The target was a chromo domain-containing protein from Agaricomycetes.

Target sequence: MRPPPDLFNGEEEYKVEVIVGHKTTQGGIRYQIKWKGYSSAENTWEPESALIPNAKEILQQYKKAKKLQ

Starting nanobody, numbered sequentially along the chain: QVQLVESGGGLVQAGGSLRLSCAASGSNVNLFASGWYRQAPGKERELVAAIQRMRDKTYYADSVKGRFTISRDNAKNTVYLQMNSLKPEDTAVYYCAAKEGLFTDIYWGQGTQVTVSS

The two are predicted to dock like this:
């Protein structure tokens, strides 16, 4: 069975501008993302796995600064 | 965790209208995207309409364009699907769905039956 389509048009490229915070949830650590070209009102909370493909350096620098593993 | 509760389904004659509601509750109700899927017996679940916070973007399946309208009431944390000019082919279980973030998993409602008689 094929998974259903996502709730948004996945053709747009979303680039991380900066990580502005983090929190721990039952599903793991989440990072609050300011997206390049979008206002801070449009920040979202994203899992770590979402950052690895295209924002790994930003993620690693944030983790080092906040002493996260 | 986010819980989604649908309402507004039922039986309606072809050409009629229904409005579905999806109320969100839980730890984070400032959701990135919300929408409606539907599943008819023996068919795959399909995306019908979606609305997202970024640029207030909307999506509609071709089969419902011009007949269905998705909207959001942020004060009530509720998303609506206004379904006009209903056809028997719109008969399905309609599921509310939502995402907290761009790359998060989908939360699902329990589903509400919509039956359009000819």

All structures and binding outcomes described here came from computer prediction, and none was measured.

## Mutant 1: positions 32 and 103

When the binder's Phe32 was changed to His and Phe103 to Trp, the prediction was tighter binding. In CDR3, Phe103 had rested against target Trp35 and Ala50. The larger tryptophan kept these contacts and the backbone hydrogen bond to target Glu46, and also reached target Val16, Leu51 and Asn54. In CDR1, His32 gave up the old packing on target Phe8 and only grazed target Thr44. Fuller coverage of a largely nonpolar patch was a plausible source of the gain, although neither swap was tested alone. Both entered the baseline.

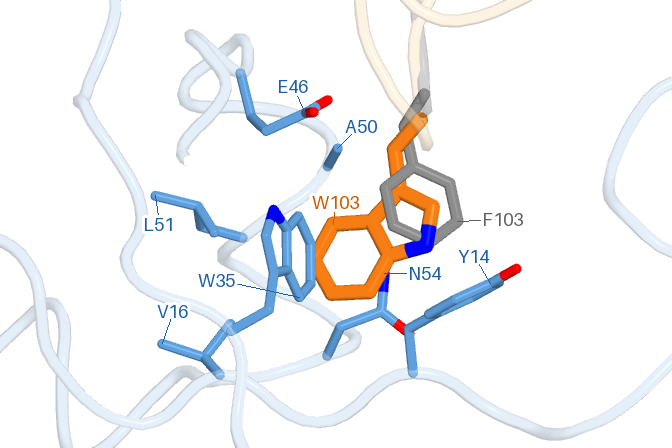
Phe103 to Trp, with the old side chain in gray, the new one in orange and target residues, including Val16, Trp35 and Leu51, in blue. Here and below, any dashes link polar atoms that lie close in one sampled model; a bond that most other predictions lack is treated as absent in the text.

## Mutant 2: positions 54 and 104

Swapping Met54 to Ile and Thr104 to Ala was expected to weaken binding greatly. In the baseline, Met54 of CDR2 lay against target Tyr14, Trp35, Tyr38 and Glu42, while Thr104 of CDR3 touched target Pro47. Both replacements had less reach, but the mutant could not be placed reliably on the target, so the damage could not be traced. The baseline stood.

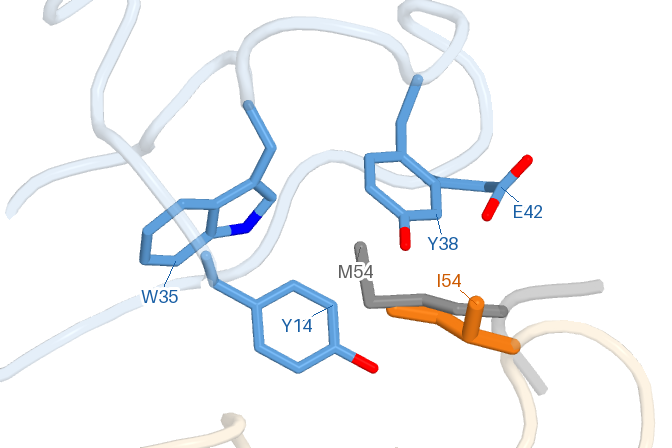
Met54 to Ile, with target Tyr14, Trp35, Tyr38 and Glu42.

## Mutant 3: position 53

With Arg53 changed to Ile, the predicted grip on the target was looser than before. This CDR2 arginine had only brushed target Glu42, and isoleucine made no lasting contact. The neighboring Gln52 also lost its hydrogen bond to target Tyr14. A positive charge near the glutamate may have helped to position the loop, and the swap was dropped.

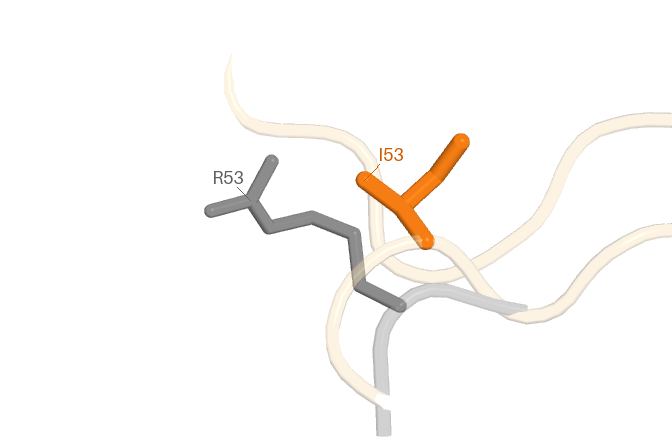
Arg53 to Ile, with the old binder overlaid on the new pose and no target residue near enough to draw.

## Mutant 4: positions 33 and 102

The mutant combining Ala33 to Ile with Leu102 to Ile was predicted to bind about as tightly as the baseline. In CDR1, Ile33 added target Phe8 to the alanine's contact with target Leu7. In CDR3, Ile102 matched the leucine, packing on target Tyr14 and Trp35 and keeping its backbone hydrogen bond to target Glu46. These modest nonpolar changes seemed to be tolerated, but neither was retained.

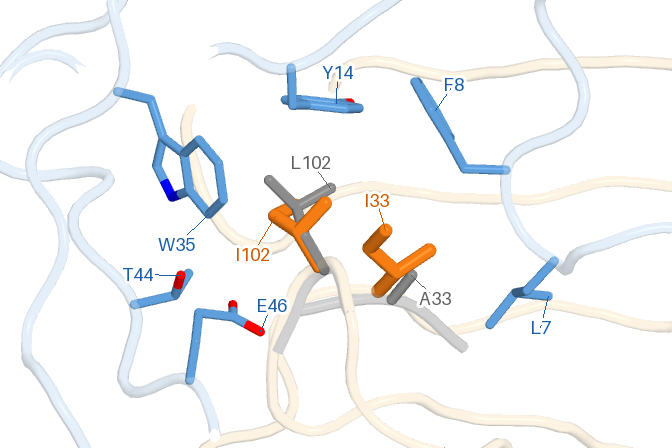
Ala33 to Ile and Leu102 to Ile, with target Leu7, Phe8, Tyr14 and Trp35.

## Mutant 5: positions 53 and 57

Introducing Arg53 to Tyr and Lys57 to Asn gave much looser predicted binding. Lys57 had formed a salt bridge with target Glu11, and Arg53 had sat at the edge of target Glu42. No dependable pose emerged. Removing two positive charges from CDR2 probably suited this acidic surface poorly, and the baseline was kept.

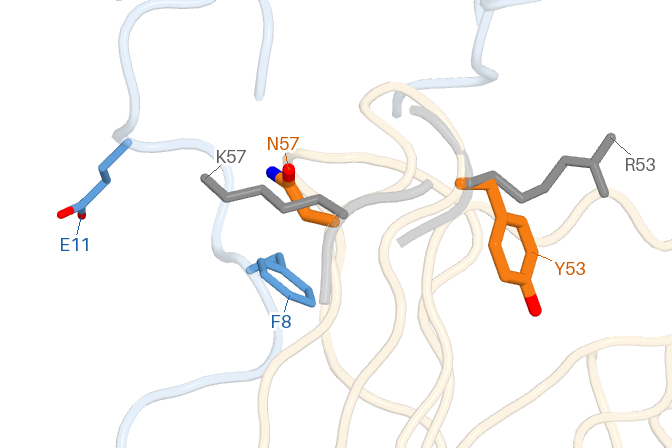
Arg53 to Tyr and Lys57 to Asn, with target Phe8 and Glu11.

## Mutant 6: position 54

Met54 to Ile, this time alone, was expected to weaken binding. Isoleucine still touched target Tyr38 and Glu42 but no longer reached target Tyr14 or Trp35, and the adjacent Arg55 lost its hydrogen bond to the backbone of target Gly37. Methionine's long, flexible chain and polarizable sulfur suit aromatic rings, which a shorter, branched chain apparently could not follow. The loss was smaller than in mutant 2, suggesting that Thr104 to Ala had added to the harm there. Met54 stayed.

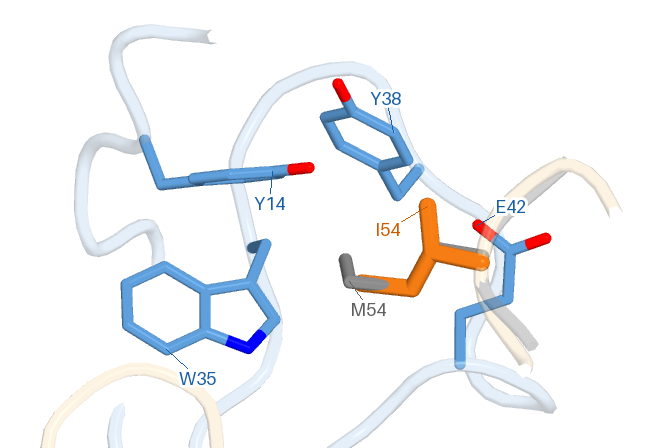
Met54 to Ile as a single swap, with target Tyr14, Trp35, Tyr38 and Glu42.

## Mutant 7: position 55

The Arg55 to His mutant had a looser modelled grip than the baseline. The CDR2 arginine had packed on target Tyr38, bonded to the backbone of target Gly37 and used its own backbone to bond to target Glu42. Histidine retained only the packing. Losing two hydrogen bonds with nothing gained in return may have been the cost, and the swap was discarded.

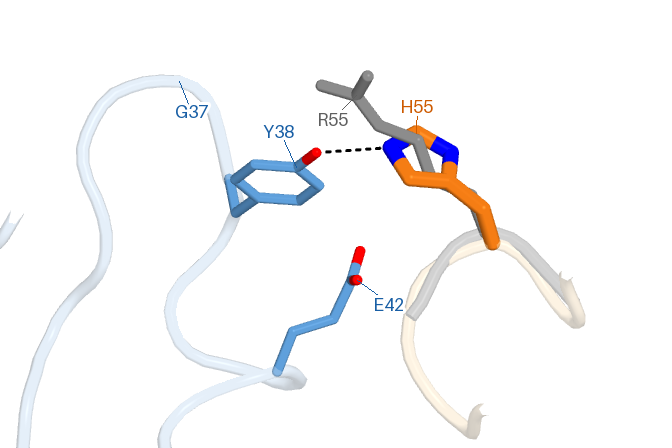
Arg55 to His, with target Gly37, Tyr38 and Glu42.

## Mutant 8: positions 32 and 55

Taken together, His32 to Met and Arg55 to Ile were predicted to bind the target more tightly than the baseline. Where histidine had hardly met target Thr44, Met32 settled against three target rings: Phe8, Tyr14 and Trp35. Ile55 gave up the arginine's hydrogen bonds and only skimmed target Tyr14 and Tyr38. Elsewhere, Arg53 and Lys57 gained salt bridges to target Glu42 and Glu13, respectively, and Tyr59 met target Asn9. The new packing and ion pairs plausibly outweighed the lost bonds, though the credit could not be divided between the swaps. Both were carried forward.

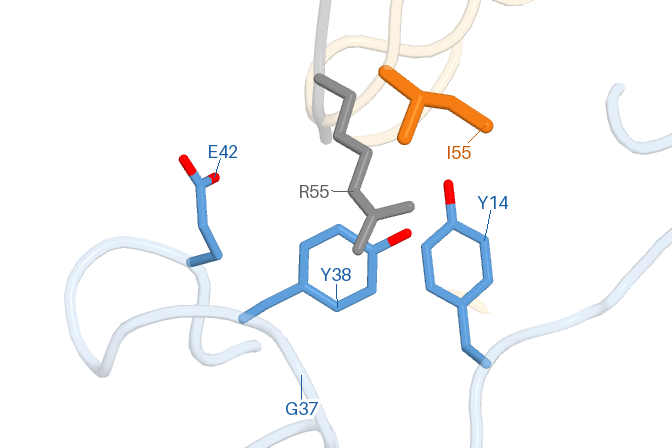
Arg55 to Ile, with target Tyr14, Gly37, Tyr38 and Glu42.

## Mutant 9: position 53

When Arg53 was changed to Ser, the model gave far looser binding. Serine, short and uncharged, could not replace the salt bridge to target Glu42 and found no stable partner. The bridge from Lys57 to target Glu13 disappeared too. As with isoleucine, the result suggested that this position needed a long, positive side chain. The baseline kept its arginine.

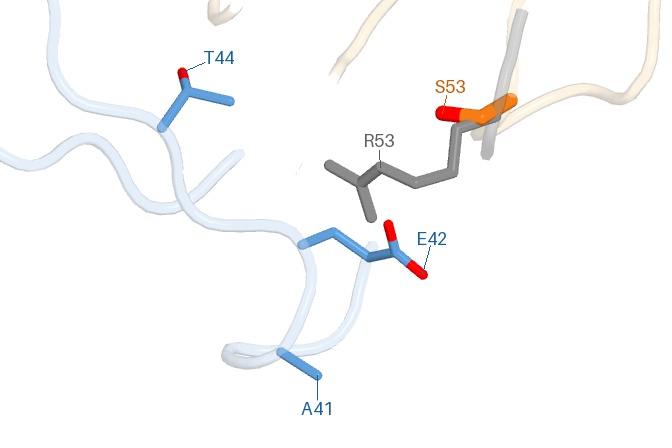
Arg53 to Ser, with target Ala41, Glu42 and Thr44.

## Mutant 10: positions 52 and 99

Swapping Gln52 to Trp and Lys99 to Asn was expected to weaken binding severely. Gln52 in CDR2 had packed on target Phe8 and Tyr14 and hydrogen bonded to the latter. Lys99 in CDR3 had laid its hydrocarbon stem on target Leu7 and Phe8 while pairing its charge with target Asp6. The mutant had no credible placement and was set aside. Crowding by tryptophan, loss of the salt bridge, or both could have been responsible.

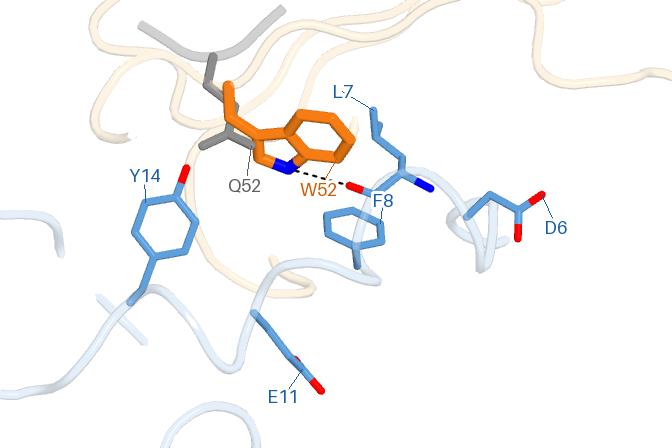
Gln52 to Trp, with target Leu7, Phe8, Glu11 and Tyr14.

## Mutant 11: positions 55 and 59

With Ile55 changed to Val and Tyr59 to Leu, the computed grip was much looser. Val55 packed on target Tyr38, which isoleucine had only skimmed, and Leu59 lay on target Phe8 in place of the tyrosine's partner, target Asn9. Farther away, Met32 traded target Trp35 for Thr44, framework Leu47 left target Pro5, and Leu102 left target Glu12. The local contacts did little to explain so large a loss, which may have reflected a shift of the whole binder. Neither swap was kept.

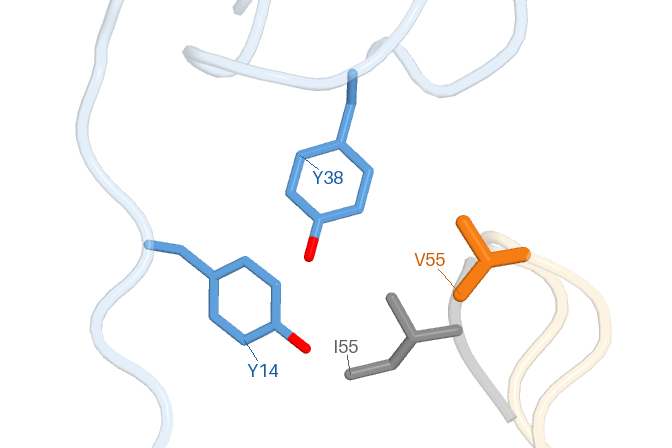
Ile55 to Val, with target Tyr14 and Tyr38.

## Mutant 12: positions 33 and 34

The mutant carrying Ala33 to Ser and Ser34 to Met was predicted to bind far less tightly than the baseline. Ala33 had sat against target Leu7 and Phe8, with Ser34 just touching the same leucine. No reliable complex was obtained. A hydroxyl on that greasy surface, or a long methionine where there was little room, might have disturbed the seating of CDR1. The baseline was unchanged.

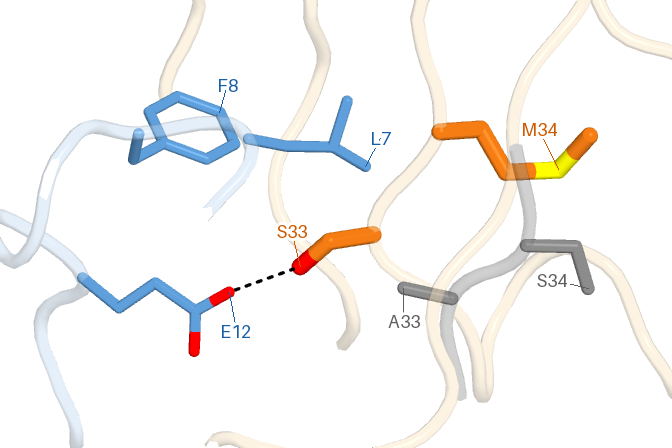
Ala33 to Ser and Ser34 to Met, with target Leu7, Phe8 and Glu12.

## Mutant 13: positions 59 and 99

Introducing Tyr59 to Ser and Lys99 to Glu led to much looser predicted binding. The first swap removed the ring that had lain on target Asn9, and the second put a negative charge where lysine had paired with target Asp6. Repulsion was a likely contributor, but there was no trustworthy pose in which to check it. Both swaps were dropped.

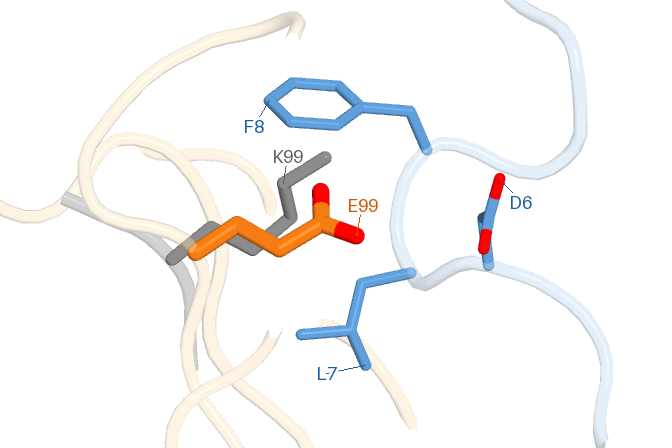
Lys99 to Glu, with target Asp6, Leu7 and Phe8.

## Mutant 14: positions 101 and 102

Gly101 to Glu with Leu102 to Ile was expected to weaken binding sharply. Glycine had made only glancing contacts, whereas Glu101 pressed on target Thr44 and Trp45 and brought its charge close to that of target Glu46. Ile102 kept most of the leucine's contacts. Despite new bonds from Tyr37 and Lys57, Met32 came away from target Tyr14 and Trp35, and Arg53 lost its salt bridge. Since Ile102 had been tolerated in mutant 4, albeit in another background, the glutamate was the stronger suspect. The baseline stood.

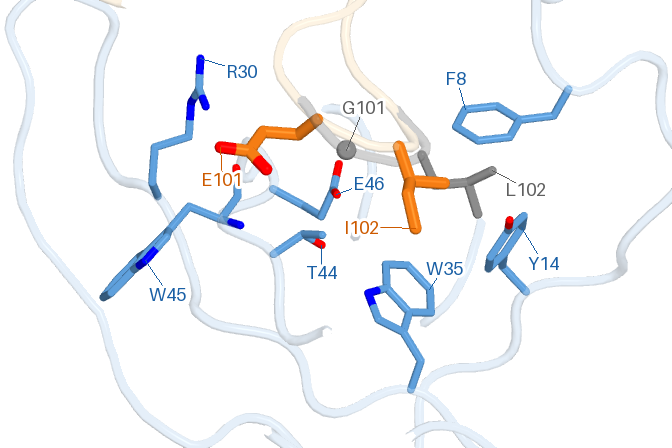
Gly101 to Glu and Leu102 to Ile, with target Trp35, Thr44, Trp45 and Glu46.

## Mutant 15: positions 30 and 50

After Asn30 was swapped to Tyr and Ala50 to Trp, the predicted grip was far looser than before. Asn30 in CDR1 had no regular partner, while the binder's Ala50 in CDR2 had fitted against target Leu7. The pose became uncertain, perhaps because tryptophan could not occupy a space suited to a methyl group. Neither swap was retained.

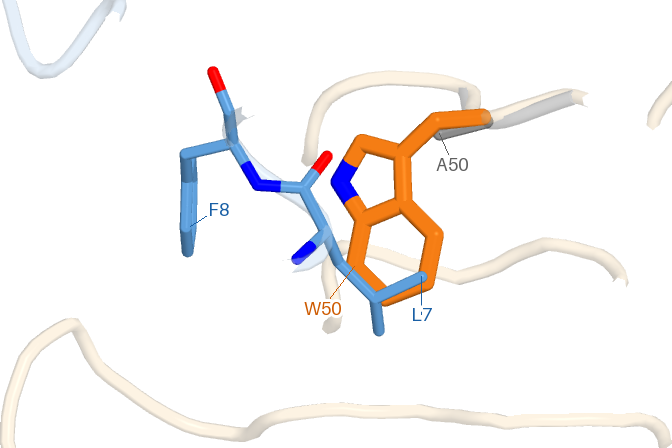
Ala50 to Trp, overlaid on the baseline pose, with target Leu7 and Phe8.

## Mutant 16: positions 33 and 101

The mutant pairing Ala33 to Tyr with Gly101 to Arg was modelled as binding much less tightly than the baseline. Ala33 had packed on target Leu7 and Phe8, and Gly101 had lain lightly against target Phe8, Thr44 and Glu46. Arginine might in principle complement that glutamate, yet no convincing arrangement was found. Added bulk at two close approaches was a reasonable explanation, and the small residues stayed.

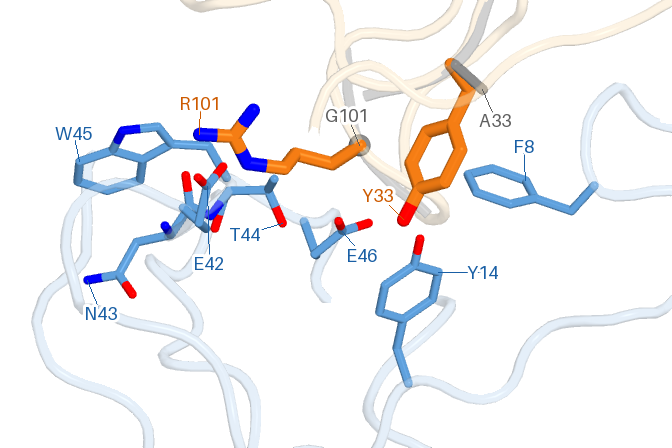
Ala33 to Tyr and Gly101 to Arg, overlaid on the baseline pose, with target Phe8, Tyr14, Thr44 and Glu46.

## Mutant 17: position 102

When Leu102 was changed to Lys, the prediction was tighter binding. Like leucine, lysine packed on target Phe8, Tyr14 and Trp35 and kept the backbone hydrogen bond to target Glu46. The contact with target Glu12 went, and framework Trp108 gained one with target Pro4. These small changes did not clearly explain the gain. An amine among aromatic rings can make cation–π interactions, and a chromo domain typically uses such a cage to hold methylated lysine, so the added charge may have been responsible. Lys102 joined the baseline.

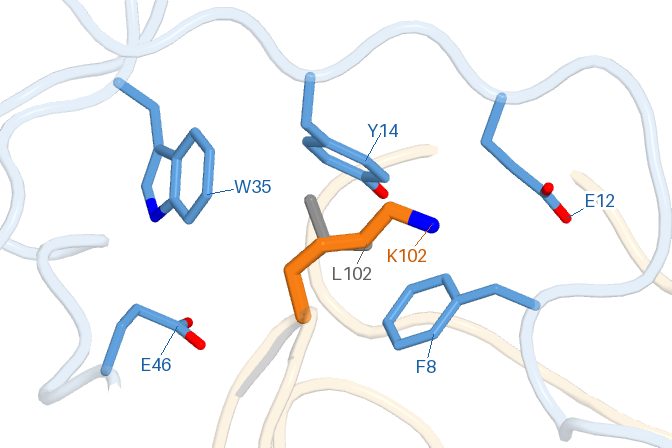
Leu102 to Lys, with target Phe8, Tyr14, Trp35 and Glu46.

## Mutant 18: positions 32 and 34

Swapping Met32 to Phe and Ser34 to Met was expected to weaken binding greatly. Met32 had spanned target Phe8, Tyr14 and Trp35, and Ser34 had bordered target Leu7. The mutant could not be positioned with any certainty. The starting design had accommodated Phe32, whereas both mutants containing Met34 lost their pose, which cast suspicion on Met34 without isolating it. The baseline was kept.

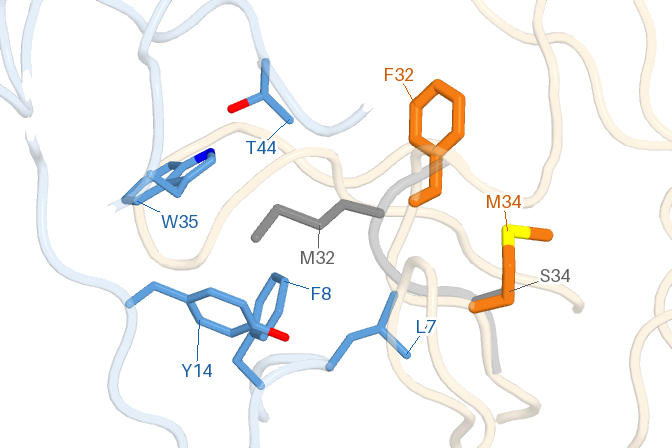
Met32 to Phe and Ser34 to Met, overlaid on the baseline pose, with target Leu7, Phe8, Tyr14 and Trp35.

## Mutant 19: positions 59 and 99

With Tyr59 changed to Leu and Lys99 to His, the computed grip was much looser. Leu59 still touched target Asn9, and His99 still packed on target Leu7 and Phe8, but the salt bridge to target Asp6 was gone. In the framework, Tyr37 lost its hydrogen bond to the backbone of target Pro5, and Trp108 left target Pro4. A mostly neutral histidine probably secured this target segment less well than lysine, although Leu59, also present in mutant 11, may have shared the blame. Both swaps were discarded.

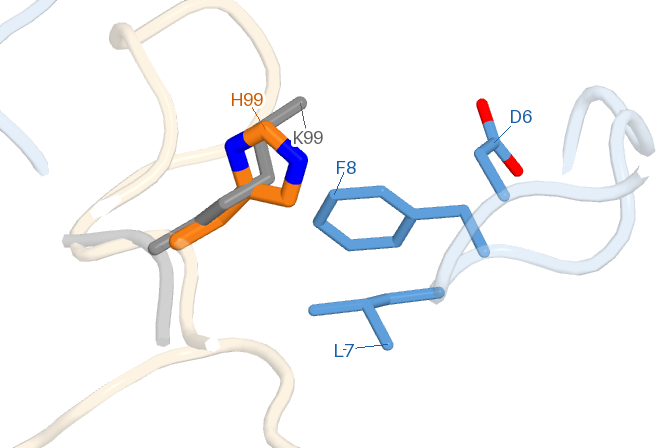
Lys99 to His, with target Asp6, Leu7 and Phe8.

## What the predictions favored

The best design overall was mutant 17, which differed from the start by Phe32 to Met, Arg55 to Ile, Leu102 to Lys and Phe103 to Trp. It had a confidently modelled interface and was predicted to bind far more tightly than the starting nanobody.

Final sequence: QVQLVESGGGLVQAGGSLRLSCAASGSNVNLMASGWYRQAPGKERELVAAIQRMIDKTYYADSVKGRFTISRDNAKNTVYLQMNSLKPEDTAVYYCAAKEGKWTDIYWGQGTQVTVSS

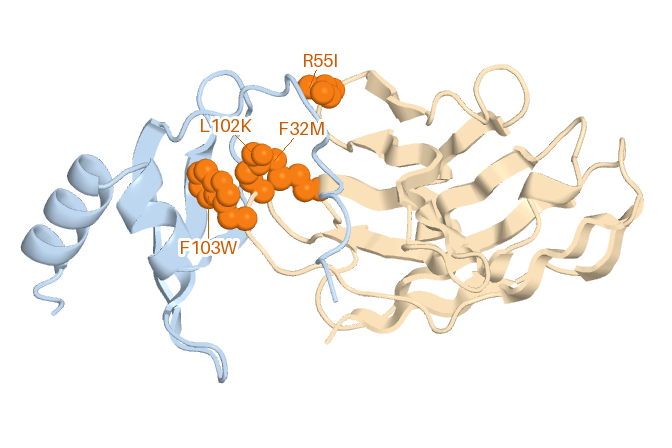
The whole final complex, with the target in pale blue, the binder in pale orange and the side chains that differ from the start as orange spheres.

The predictions favored long, flexible side chains against the target's aromatic cluster of Phe8, Tyr14, Trp35 and Tyr38, supplied by the binder's Met32, Met54 and Lys102, with Gln52 hydrogen bonding alongside. A broad ring at binder position 103 covered target Val16, Trp35, Ala50, Leu51 and Asn54, while the backbone at 102 and 103 bonded to target Glu46. Around this core, positive charges at binder positions 53, 57 and 99 met target Glu42, Glu11 and Asp6, respectively. Framework Tyr37 and Trp108 lay along the target's N-terminal segment, and framework Glu44 paired with target Arg2.

The clearest things to avoid were removing the charge of the binder's Arg53, shortening Met54 to isoleucine and putting histidine in place of Arg55. Paired swaps argued less directly against replacing Lys99 or Tyr59, placing an acid near target Glu46, or adding large side chains at binder positions 33, 34, 50, 52 and 101.